# Fitting an antibody Fv to an ArnR1-like winged helix-turn-helix protein

The target, an ArnR1-like winged helix-turn-helix domain-containing protein from Sulfolobaceae: MRLPTLSVESSMTEIVSAKYKFLILLYQLGGEASWSEIFYKWRTSEISRYADELIAKGLVTDKWEKTKRIFQLTEKGNALVLKILEIENMVAQ

The starting Fv: VH: QVQLVESGAEVKKPGSSVKVSCKASGGTFQYYTYSWVRQAPGRGLEWMGRFMPYFGTANYAQNFPGRVTITADKSTSTVYMELRSLTSDDTAVYYCARHYPPSYLDVWGQGTMVTVSS VL: AIRMTQSPSTLSASVGDRVTITCRASQTIYDRLAWYQQKPGKAPKLLIYDASKLQSGVPSRFSGSGSGTEFTLTISSLQPDDFATYYCQQMSYRSPSTFGQGTRLEIK

Predicted complex (target, then binder):
């Protein structure tokens, strides 16, 4: 399986990049992913905490499929991801 | 203001391949996801796959096993769809479309007619 | 793959009628459904996204509702410009996207 390349970790502080990493990963997975799908790609115990922070900011919503927690980018969240990717592309030049 | 302009109509023989291009203008090409959708004459829409140029990742419909490859050239803002091992059942109009975040196709190309005949 | 079934396949109606088109998914897709309008010889046009949100520039007589497995597109007062074929599409990122087979809305 080919893992996606996430450039955010190379140029940002751990805490700041972690929130943006969650958003970028969610975007890369198609704008929607379960908790376990995110955990598979990013082995951190902080997934729920980051998600709750992003939900509070209106960048992510969640919903439940039986016992699975499903995260989805909001329109605001998706717009932010596109800006971050633009900046990361400029930095990587 | 985003426009998707597809390559011209093609006539192909069974067993050959076709590669349709889709040039994006008026927007930031590589930060969006692109899909290919086809429609046989008199038939409904059939999703073929999607590609994210920034990440180089693709998802394909299962009814084209190993026959479809979607690629992009960032320098020319162009997405390509290659369909291999053509049969007459592949005669259709092929549309490219852009995903408006998060998940719907808001900008469409004009369509490319591909005719497969012997 | 998630199967999307539209009903009816063909619908005859008059200008001014209220029409309803139904789309059913073989498993839950939550609110990840879009509706498109297509006229002959033209590319599809997005009408509704996320089951119920109206795309910019689409007349307010169009509305969408539903979640889970059952969805409807409603045109409150049919206009001449609305005679077309309508498609639903599920956009679940856990599986390949699929379209319904279409509903042709024709003049009575």
């Amino acid at each position: 399986m080919r893992l996606p390349t996430l450039s955010v970790e190379s140029s940002m502080t751990e805490i700041v990049s972690a929130k943006y990493k969650f958003l970028i990963l969610l975007y890369q997975l198609g704008g929607e992913a379960s908790w376990s799908e995110i955990f598979y790609k990013w082995r951190t115990s902080e997934i729920s905490r980051y998600a709750d922070e992003l939900i509070a900011k209106g960048l992510v919503t969640d919903k439940w499929e039986k016992t699975k927690r499903i995260f989805q980018l909001t329109e605001k969240g998706n717009a932010l991801v596109l800006k971050i990717l633009e900046i990361e592309n400029m930095v990587a030049q | 203001q985003v426009q998707l302009v597809e390559s011209g109509a093609e006539v192909k023989k069974p067993g050959s391949s076709v590669k349709v291009s889709c040039k994006a203008s008026g927007g930031t090409f590589q930060y969006y996801t692109y899909s290919w959708v086809r429609q046989a004459p008199g038939r409904g829409l059939e999703w073929m796959g999607r590609f994210m140029p920034y990440f180089g990742t693709a998802n394909y419909a299962q009814n084209f096993p190993g026959r479809v490859t979607i690629t992009a050239d960032k320098s020319t803002s162009t997405v390509y769809m290659e369909l291999r091992s053509l049969t007459s059942d592949d005669t259709a109009v092929y549309y490219c479309a852009r995903h408006y975040p998060p998940s719907y196709l808001d900008v469409w190309g004009q369509g490319t007619m591909v005719t497969v005949s012997s | 793959a998630i199967r999307m079934t539209q009903s009816p396949s063909t619908l005859s109606a008059s200008v001014g009628d209220r029409v309803t088109i139904t789309c059913r998914a073989s498993q839950t897709i939550y609110d990840r459904l879009a509706w498109y309008q297509q006229k002959p010889g033209k590319a599809p046009k997005l009408l509704i996204y996320d089951a119920s949100k109206l795309q910019s520039g689409v007349p307010s007589r169009f509305s969408g509702s539903g979640s889970g497995t059952e969805f409807t597109l409603t045109i409150s007062s049919l206009q001449p410009d609305d005679f077309a074929t309508y498609y639903c599409q599920q956009m679940s990122y856990r599986s390949p996207s699929t379209f319904g087979q279409g509903t042709r809305l024709e003049i009575k």

## The site

The site spans target helix residues around Y27, Q28 and E37, a second helical stretch from E75 to N89, and strand residues including E32, K63 and Q72. Numbering is sequential along each chain. Antibody residues carry VH or VL, and all others belong to the target.

At the start, VH Y31 lies against L85, E86 and N89, while VH M52 and VH F55 cover Y27 and Q28. VL supplies polar contacts with E32, K63, E65 and E75.

Every structure and outcome here is a computed prediction, and none is measured in a laboratory. Each design is compared with the parent, the best design up to that point.

## The VL edge and the VH loops

VL R32→D/VL Y49→T is predicted to be very harmful. In the parent, the arginine forms a salt bridge with E32 and the tyrosine hydrogen-bonds to E75. The design finds no reliable pose, plausibly because aspartate repels E32 and threonine is too short to reach E75.

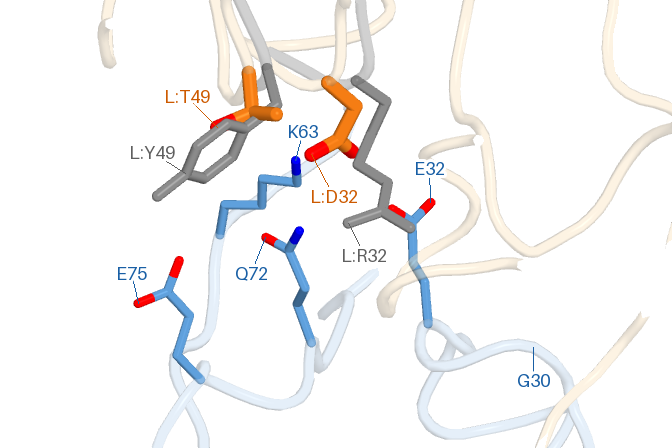
VL R32→D/VL Y49→T, laid onto the parent's pose near E32, Q72 and E75, with old side chains gray, new ones orange and target residues blue. The close-ups each come from a single predicted structure, whose polar contacts are dashed; the text counts only contacts that most of the models share.

With VH Y32→A/VH G56→S, predicted binding is about unchanged. Alanine gives up the tyrosine's packing on L82 and only grazes Y27, while VH 56 makes no lasting contact either way. VL R94 also leaves E37. Neither lost contact seems essential here, but the design offers no gain and the parent stays.

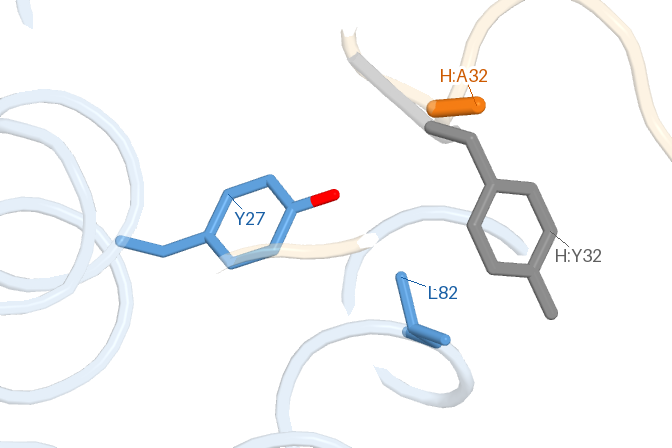
VH Y32→A beside target Y27 and L82.

VH M52→I/VH T57→I is predicted to be helpful. Methionine touches both Y27 and Q28 in the parent; now VH I52 takes Y27 and VH I57 reaches Q28, where threonine has no steady contact. Two branched hydrophobic side chains may cover this helix better than one flexible one. VH T33 gains a hydrogen bond to Y27, VH Y100 meets L82, and VH P102 replaces VH P101 against N78, though VL R94 leaves E37. This becomes the parent.

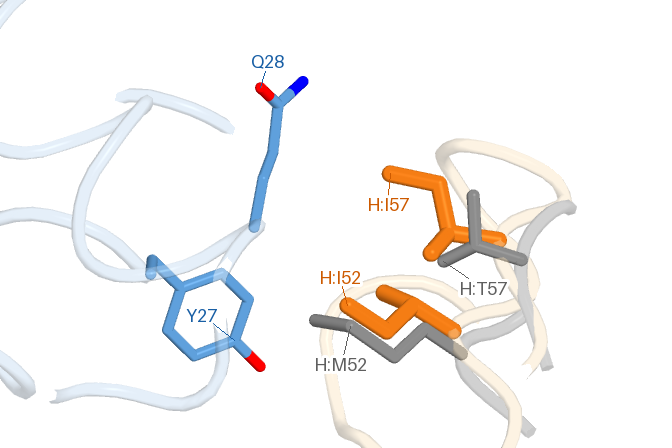
VH M52→I/VH T57→I with target Y27 and Q28.

VH F55→L/VH P102→I makes predicted binding much weaker, and no dependable pose emerges. The parent's phenylalanine spans I24, Y27, Q28 and L85, and its proline rests on N78. Leucine may be too small for that patch, and removing proline may loosen CDR-H3.

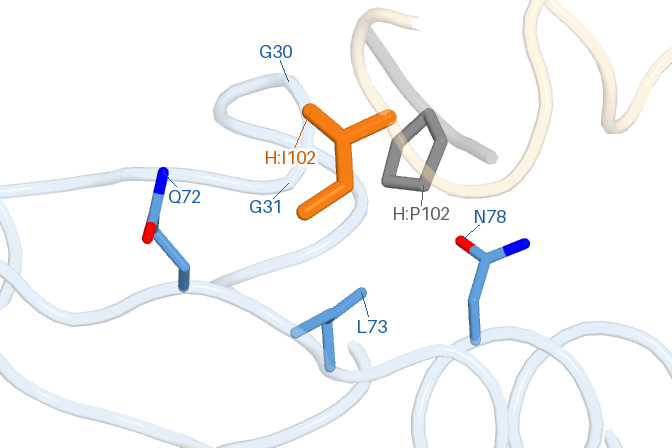
VH P102→I near target G31, L73 and N78.

VH Y32→F/VH I57→S is predicted to do great harm. The parent's residues touch L82 and Q28, respectively, but the design cannot be placed with confidence. Since VH 32 tolerates alanine in an earlier parent, suspicion falls on trading isoleucine for a small, polar serine.

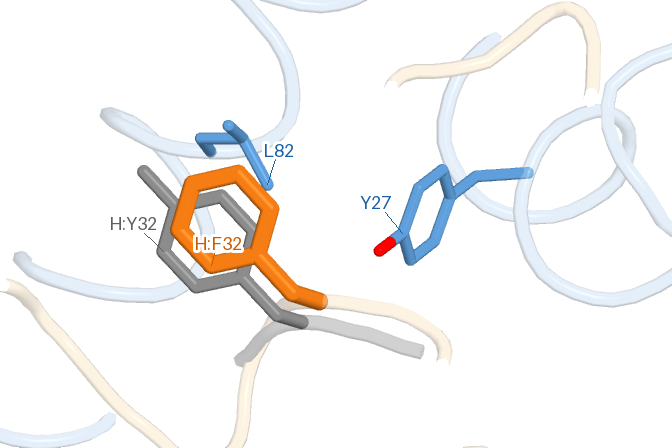
VH Y32→F beside target Y27 and L82.

## CDR-H3, CDR-L3 and the acidic surface

VH Y100→K/VH P101→L gives stronger predicted binding. Lysine exchanges the tyrosine's packing on L82 for a salt bridge with E75. Leucine settles against E75 and N78, where proline has no steady contact, and VH R50 gains a hydrogen bond to the Q28 backbone. A positive charge with a nonpolar neighbor appears to suit this glutamate, and both mutations enter the parent.

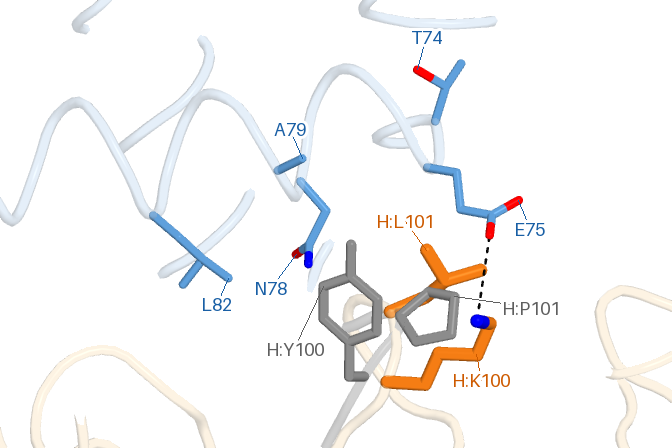
VH Y100→K/VH P101→L among target E75, N78 and L82.

For VH Y31→K/VL R94→K, predicted binding is far weaker, with no credible pose. The tyrosine packs along L85, E86 and N89 and hydrogen-bonds to N89, a combination lysine probably cannot match. VL R94, which in this parent pairs with E37 close to the like-charged K68, keeps its charge but loses the broad guanidinium group.

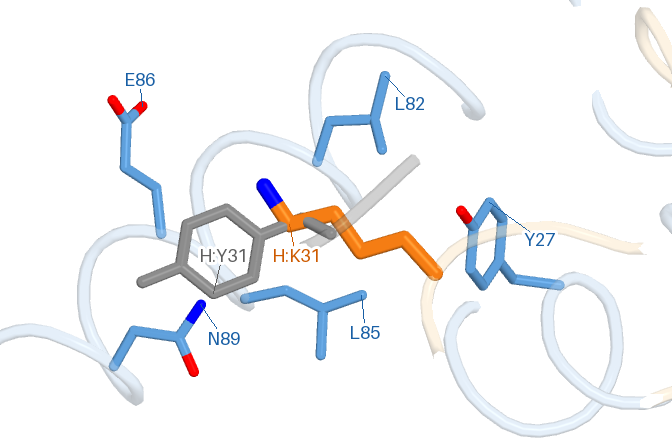
VH Y31→K near target L85, E86 and N89.

VH I57→S/VL Y93→K is predicted to be strongly harmful. Serine scarcely reaches Q28, and VH R50 loses its bond there. Lysine keeps the tyrosine's backbone hydrogen bond and packing with E32 but abandons A33, E37 and I70. Its new salt bridge with E65 apparently cannot repay so much lost packing.

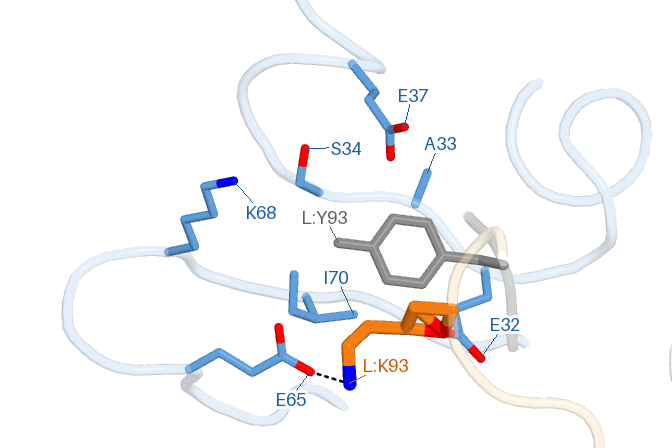
VL Y93→K among target E32, E37, E65 and I70.

Predicted binding also falls steeply with VH K100→W/VL Y93→F. Tryptophan replaces the E75 salt bridge with a backbone hydrogen bond to N78. Phenylalanine, lacking only the hydroxyl, lies on G30, G31 and E32, without the tyrosine's backbone bond or its reach to A33, E37 and I70. Either loss could be responsible.

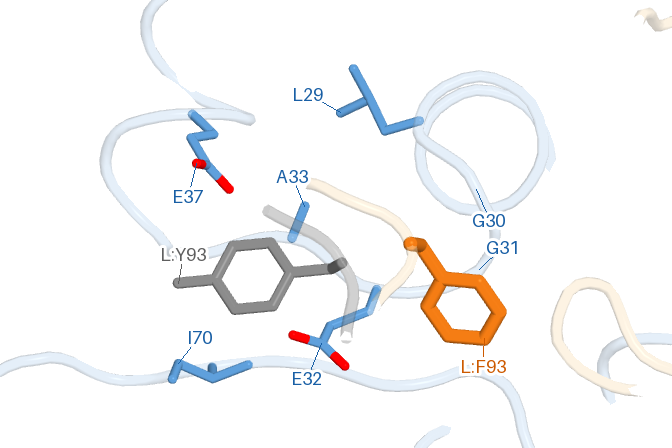
VL Y93→F near target G30, G31, E32 and E37.

## The CDR-H1 side and the VL loops

VH Y31→R/VL D50→S is predicted to be very harmful. Arginine keeps the backbone bond to Y27, forms a salt bridge with E86 and hydrogen-bonds to the L82 backbone, but no longer engages N89. VL 50 has no steady contact before or after. VH R50 loses Q28 and VL Y93 loses E37, suggesting that the local gains come with a poorer overall fit.

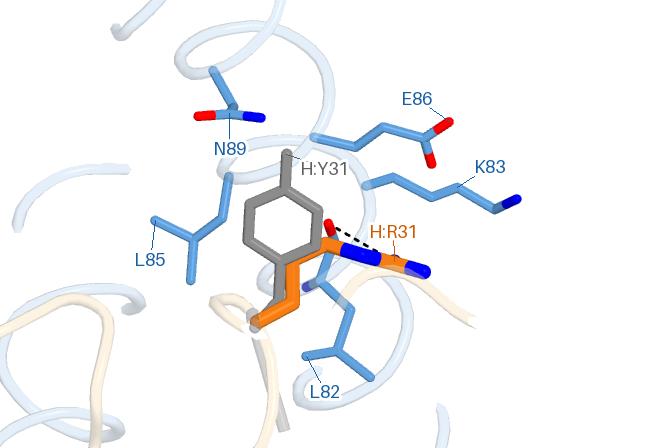
VH Y31→R beside target L82, E86 and N89.

VH F55→L/VL Y93→W leaves predicted binding much weaker. Leucine retains only Q28 from the phenylalanine's broad patch, and tryptophan lies on L29 and G30, away from the tyrosine's place by E32. The whole pose shifts, breaking the bonds from VH Y31 to N89 and from VH T33 to Y27. Side-chain size may help hold the Fv in register.

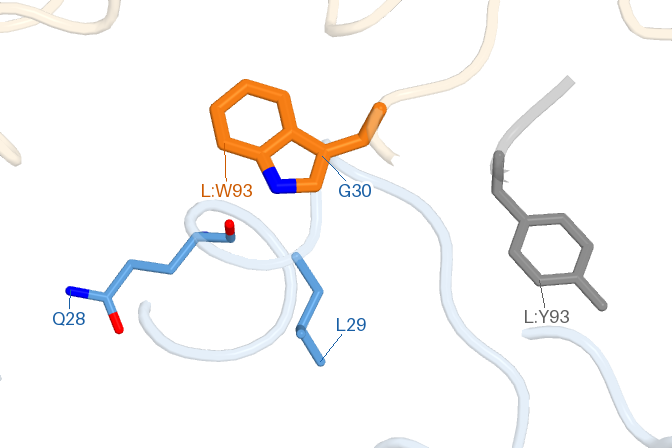
VL Y93→W near target L29 and G30, with the parent laid onto the new pose.

A large drop in predicted binding accompanies VH I57→T/VL R94→I. The design restores the threonine that originally has no hold on Q28 and removes the charge that pairs with E37. No trustworthy pose remains, so any relief of repulsion from K68 seems insufficient.

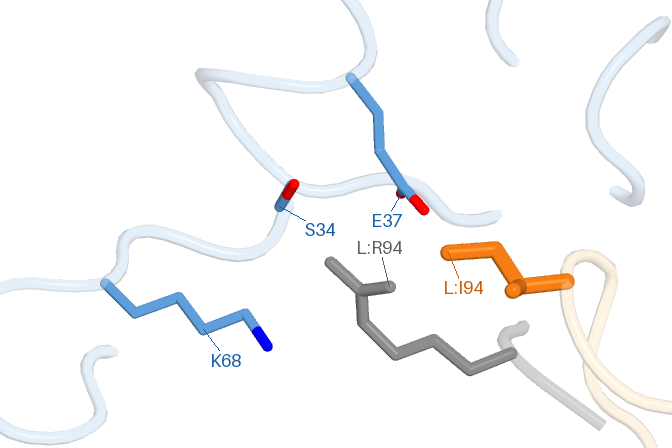
VL R94→I, laid onto the parent's pose near target E37 and K68.

VH Y31→I/VH T33→E is predicted to be highly harmful. Isoleucine packs on L82, L85 and E86 and keeps the backbone bond to Y27, but misses N89. Glutamate loses the threonine's backbone and side-chain hydrogen bonds to Y27, perhaps because it is too long and charged for the space. VH R50 also lets go of Q28.

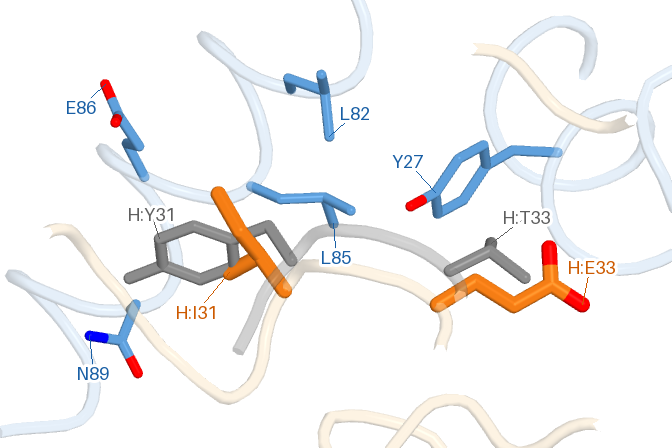
VH Y31→I/VH T33→E with target Y27, L85 and N89.

## The central loops and their neighbors

With VH L101→F/VL R32→F, predicted binding is far weaker. Both phenylalanines keep their predecessors' partners: E75 and N78 for VH 101, and Q72 for VL 32. Elsewhere, VL Y49 loses packing on E75 and VL Y93 on E37, while VH Q30 gains a bond to N89. The contacts do not readily explain so large a drop, though losing a positive charge near E32 may matter.

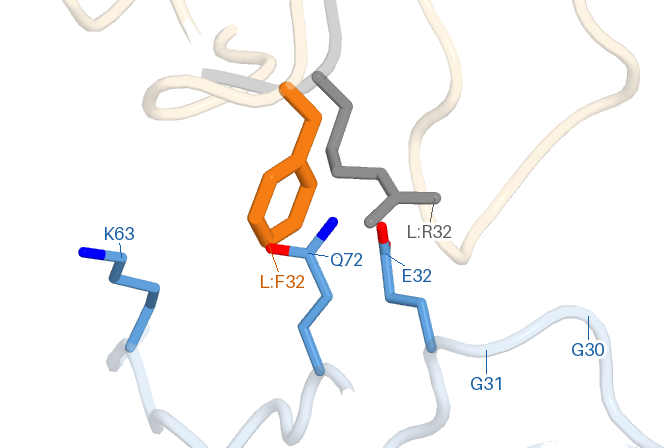
VL R32→F near target E32, K63 and Q72.

VH I52→M/VH K100→F is predicted to be harmful. Methionine touches Q28 instead of Y27, and phenylalanine merely brushes E75 and N78, with no salt bridge. The bonds from VH T33 to Y27 and VH R50 to Q28 disappear too, hinting that VH I52 helps seat its neighbors.

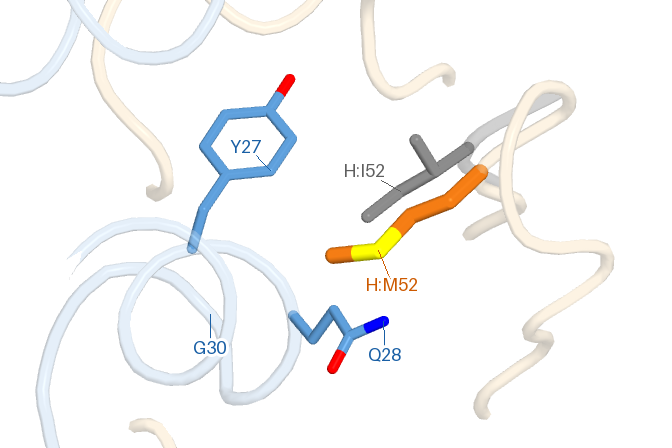
VH I52→M beside target Y27 and Q28.

VH F55→L/VH P102→V yields much weaker predicted binding. Leucine hardly touches Q28 and leaves I24, Y27 and L85. Valine keeps G31 but loses the proline's contact with L73. VH Y31 slips off E86 and N89, and new contacts, including a salt bridge from VL R32 to E65, do not appear to compensate.

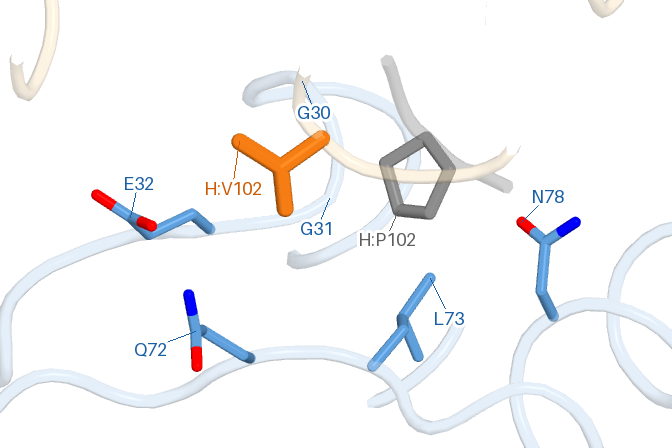
VH P102→V near target G31 and L73.

VH Y31→R/VL R32→A is predicted to be severely harmful and has no well-defined pose. It removes both the ring lying along L85 to N89 and the long side chain resting on Q72. Disturbing VH and VL contacts together may leave too little to orient the Fv.

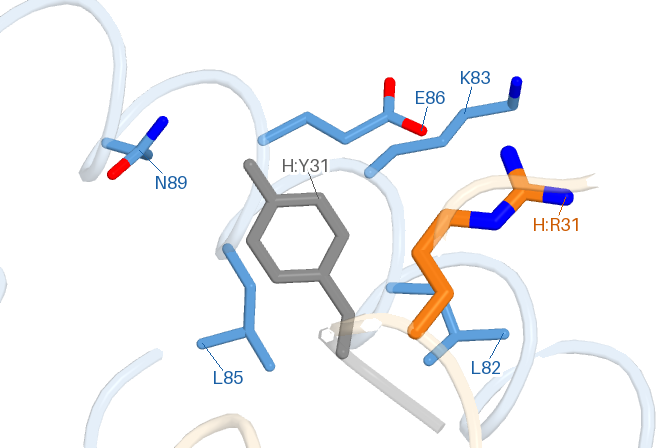
VH Y31→R, laid onto the parent's pose near target L85, E86 and N89.

VH L101→Y/VL S97→G makes predicted binding stronger. Tyrosine stays against E75 and trades the leucine's N78 contact for T74, where a ring with a polar tip may suit the polar surface. VL 97 has no steady target contact either way, but glycine could alter CDR-L3 flexibility, so the credit cannot be divided. Both mutations are kept.

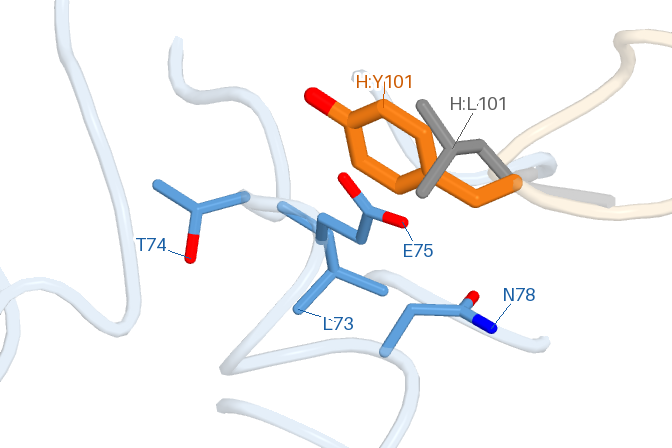
VH L101→Y with target T74, E75 and N78.

## What the target asks of a binder

The best design carries VH M52→I/VH T57→I/VH Y100→K/VH P101→Y/VL S97→G. Its modelled interface is confident, and its predicted binding is much stronger than at the start.

Its sequence: VH: QVQLVESGAEVKKPGSSVKVSCKASGGTFQYYTYSWVRQAPGRGLEWMGRFIPYFGIANYAQNFPGRVTITADKSTSTVYMELRSLTSDDTAVYYCARHKYPSYLDVWGQGTMVTVSS VL: AIRMTQSPSTLSASVGDRVTITCRASQTIYDRLAWYQQKPGKAPKLLIYDASKLQSGVPSRFSGSGSGTEFTLTISSLQPDDFATYYCQQMSYRSPGTFGQGTRLEIK

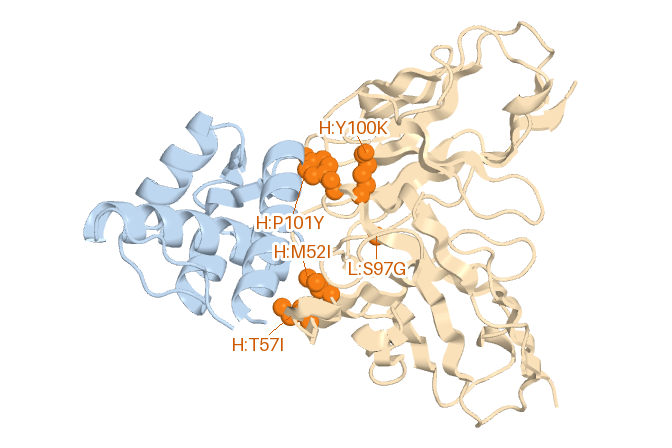
The final complex, with the target pale blue, the Fv pale orange and side chains that differ from the start as orange spheres.

Because mutations come in pairs, preferences at single positions remain inferences. Around Y27 and Q28, the predictions favor branched hydrophobic residues at VH 52 and VH 57, with VH T33 and VH R50 supplying hydrogen bonds. They favor phenylalanine at VH 55 to span I24, Q28 and L85, and tyrosine at VH 31 to pack on L85 and E86 while bonding to N89.

On the acidic surface, they favor VH K100 paired with E75, flanked by VH Y101 and VL Y49, and VL R94 paired with E37. VL Y93 against E32, VL R32 against Q72 and the proline at VH 102 also look worth keeping, whereas VH 32 appears more forgiving.

The predictions argue against leucine at VH 55, small polar residues at VH 57, aromatics in place of VH K100, and the replacements tried for VH Y31 and VL Y93. A new salt bridge is not enough in these designs when established packing and hydrogen bonds are lost along with it.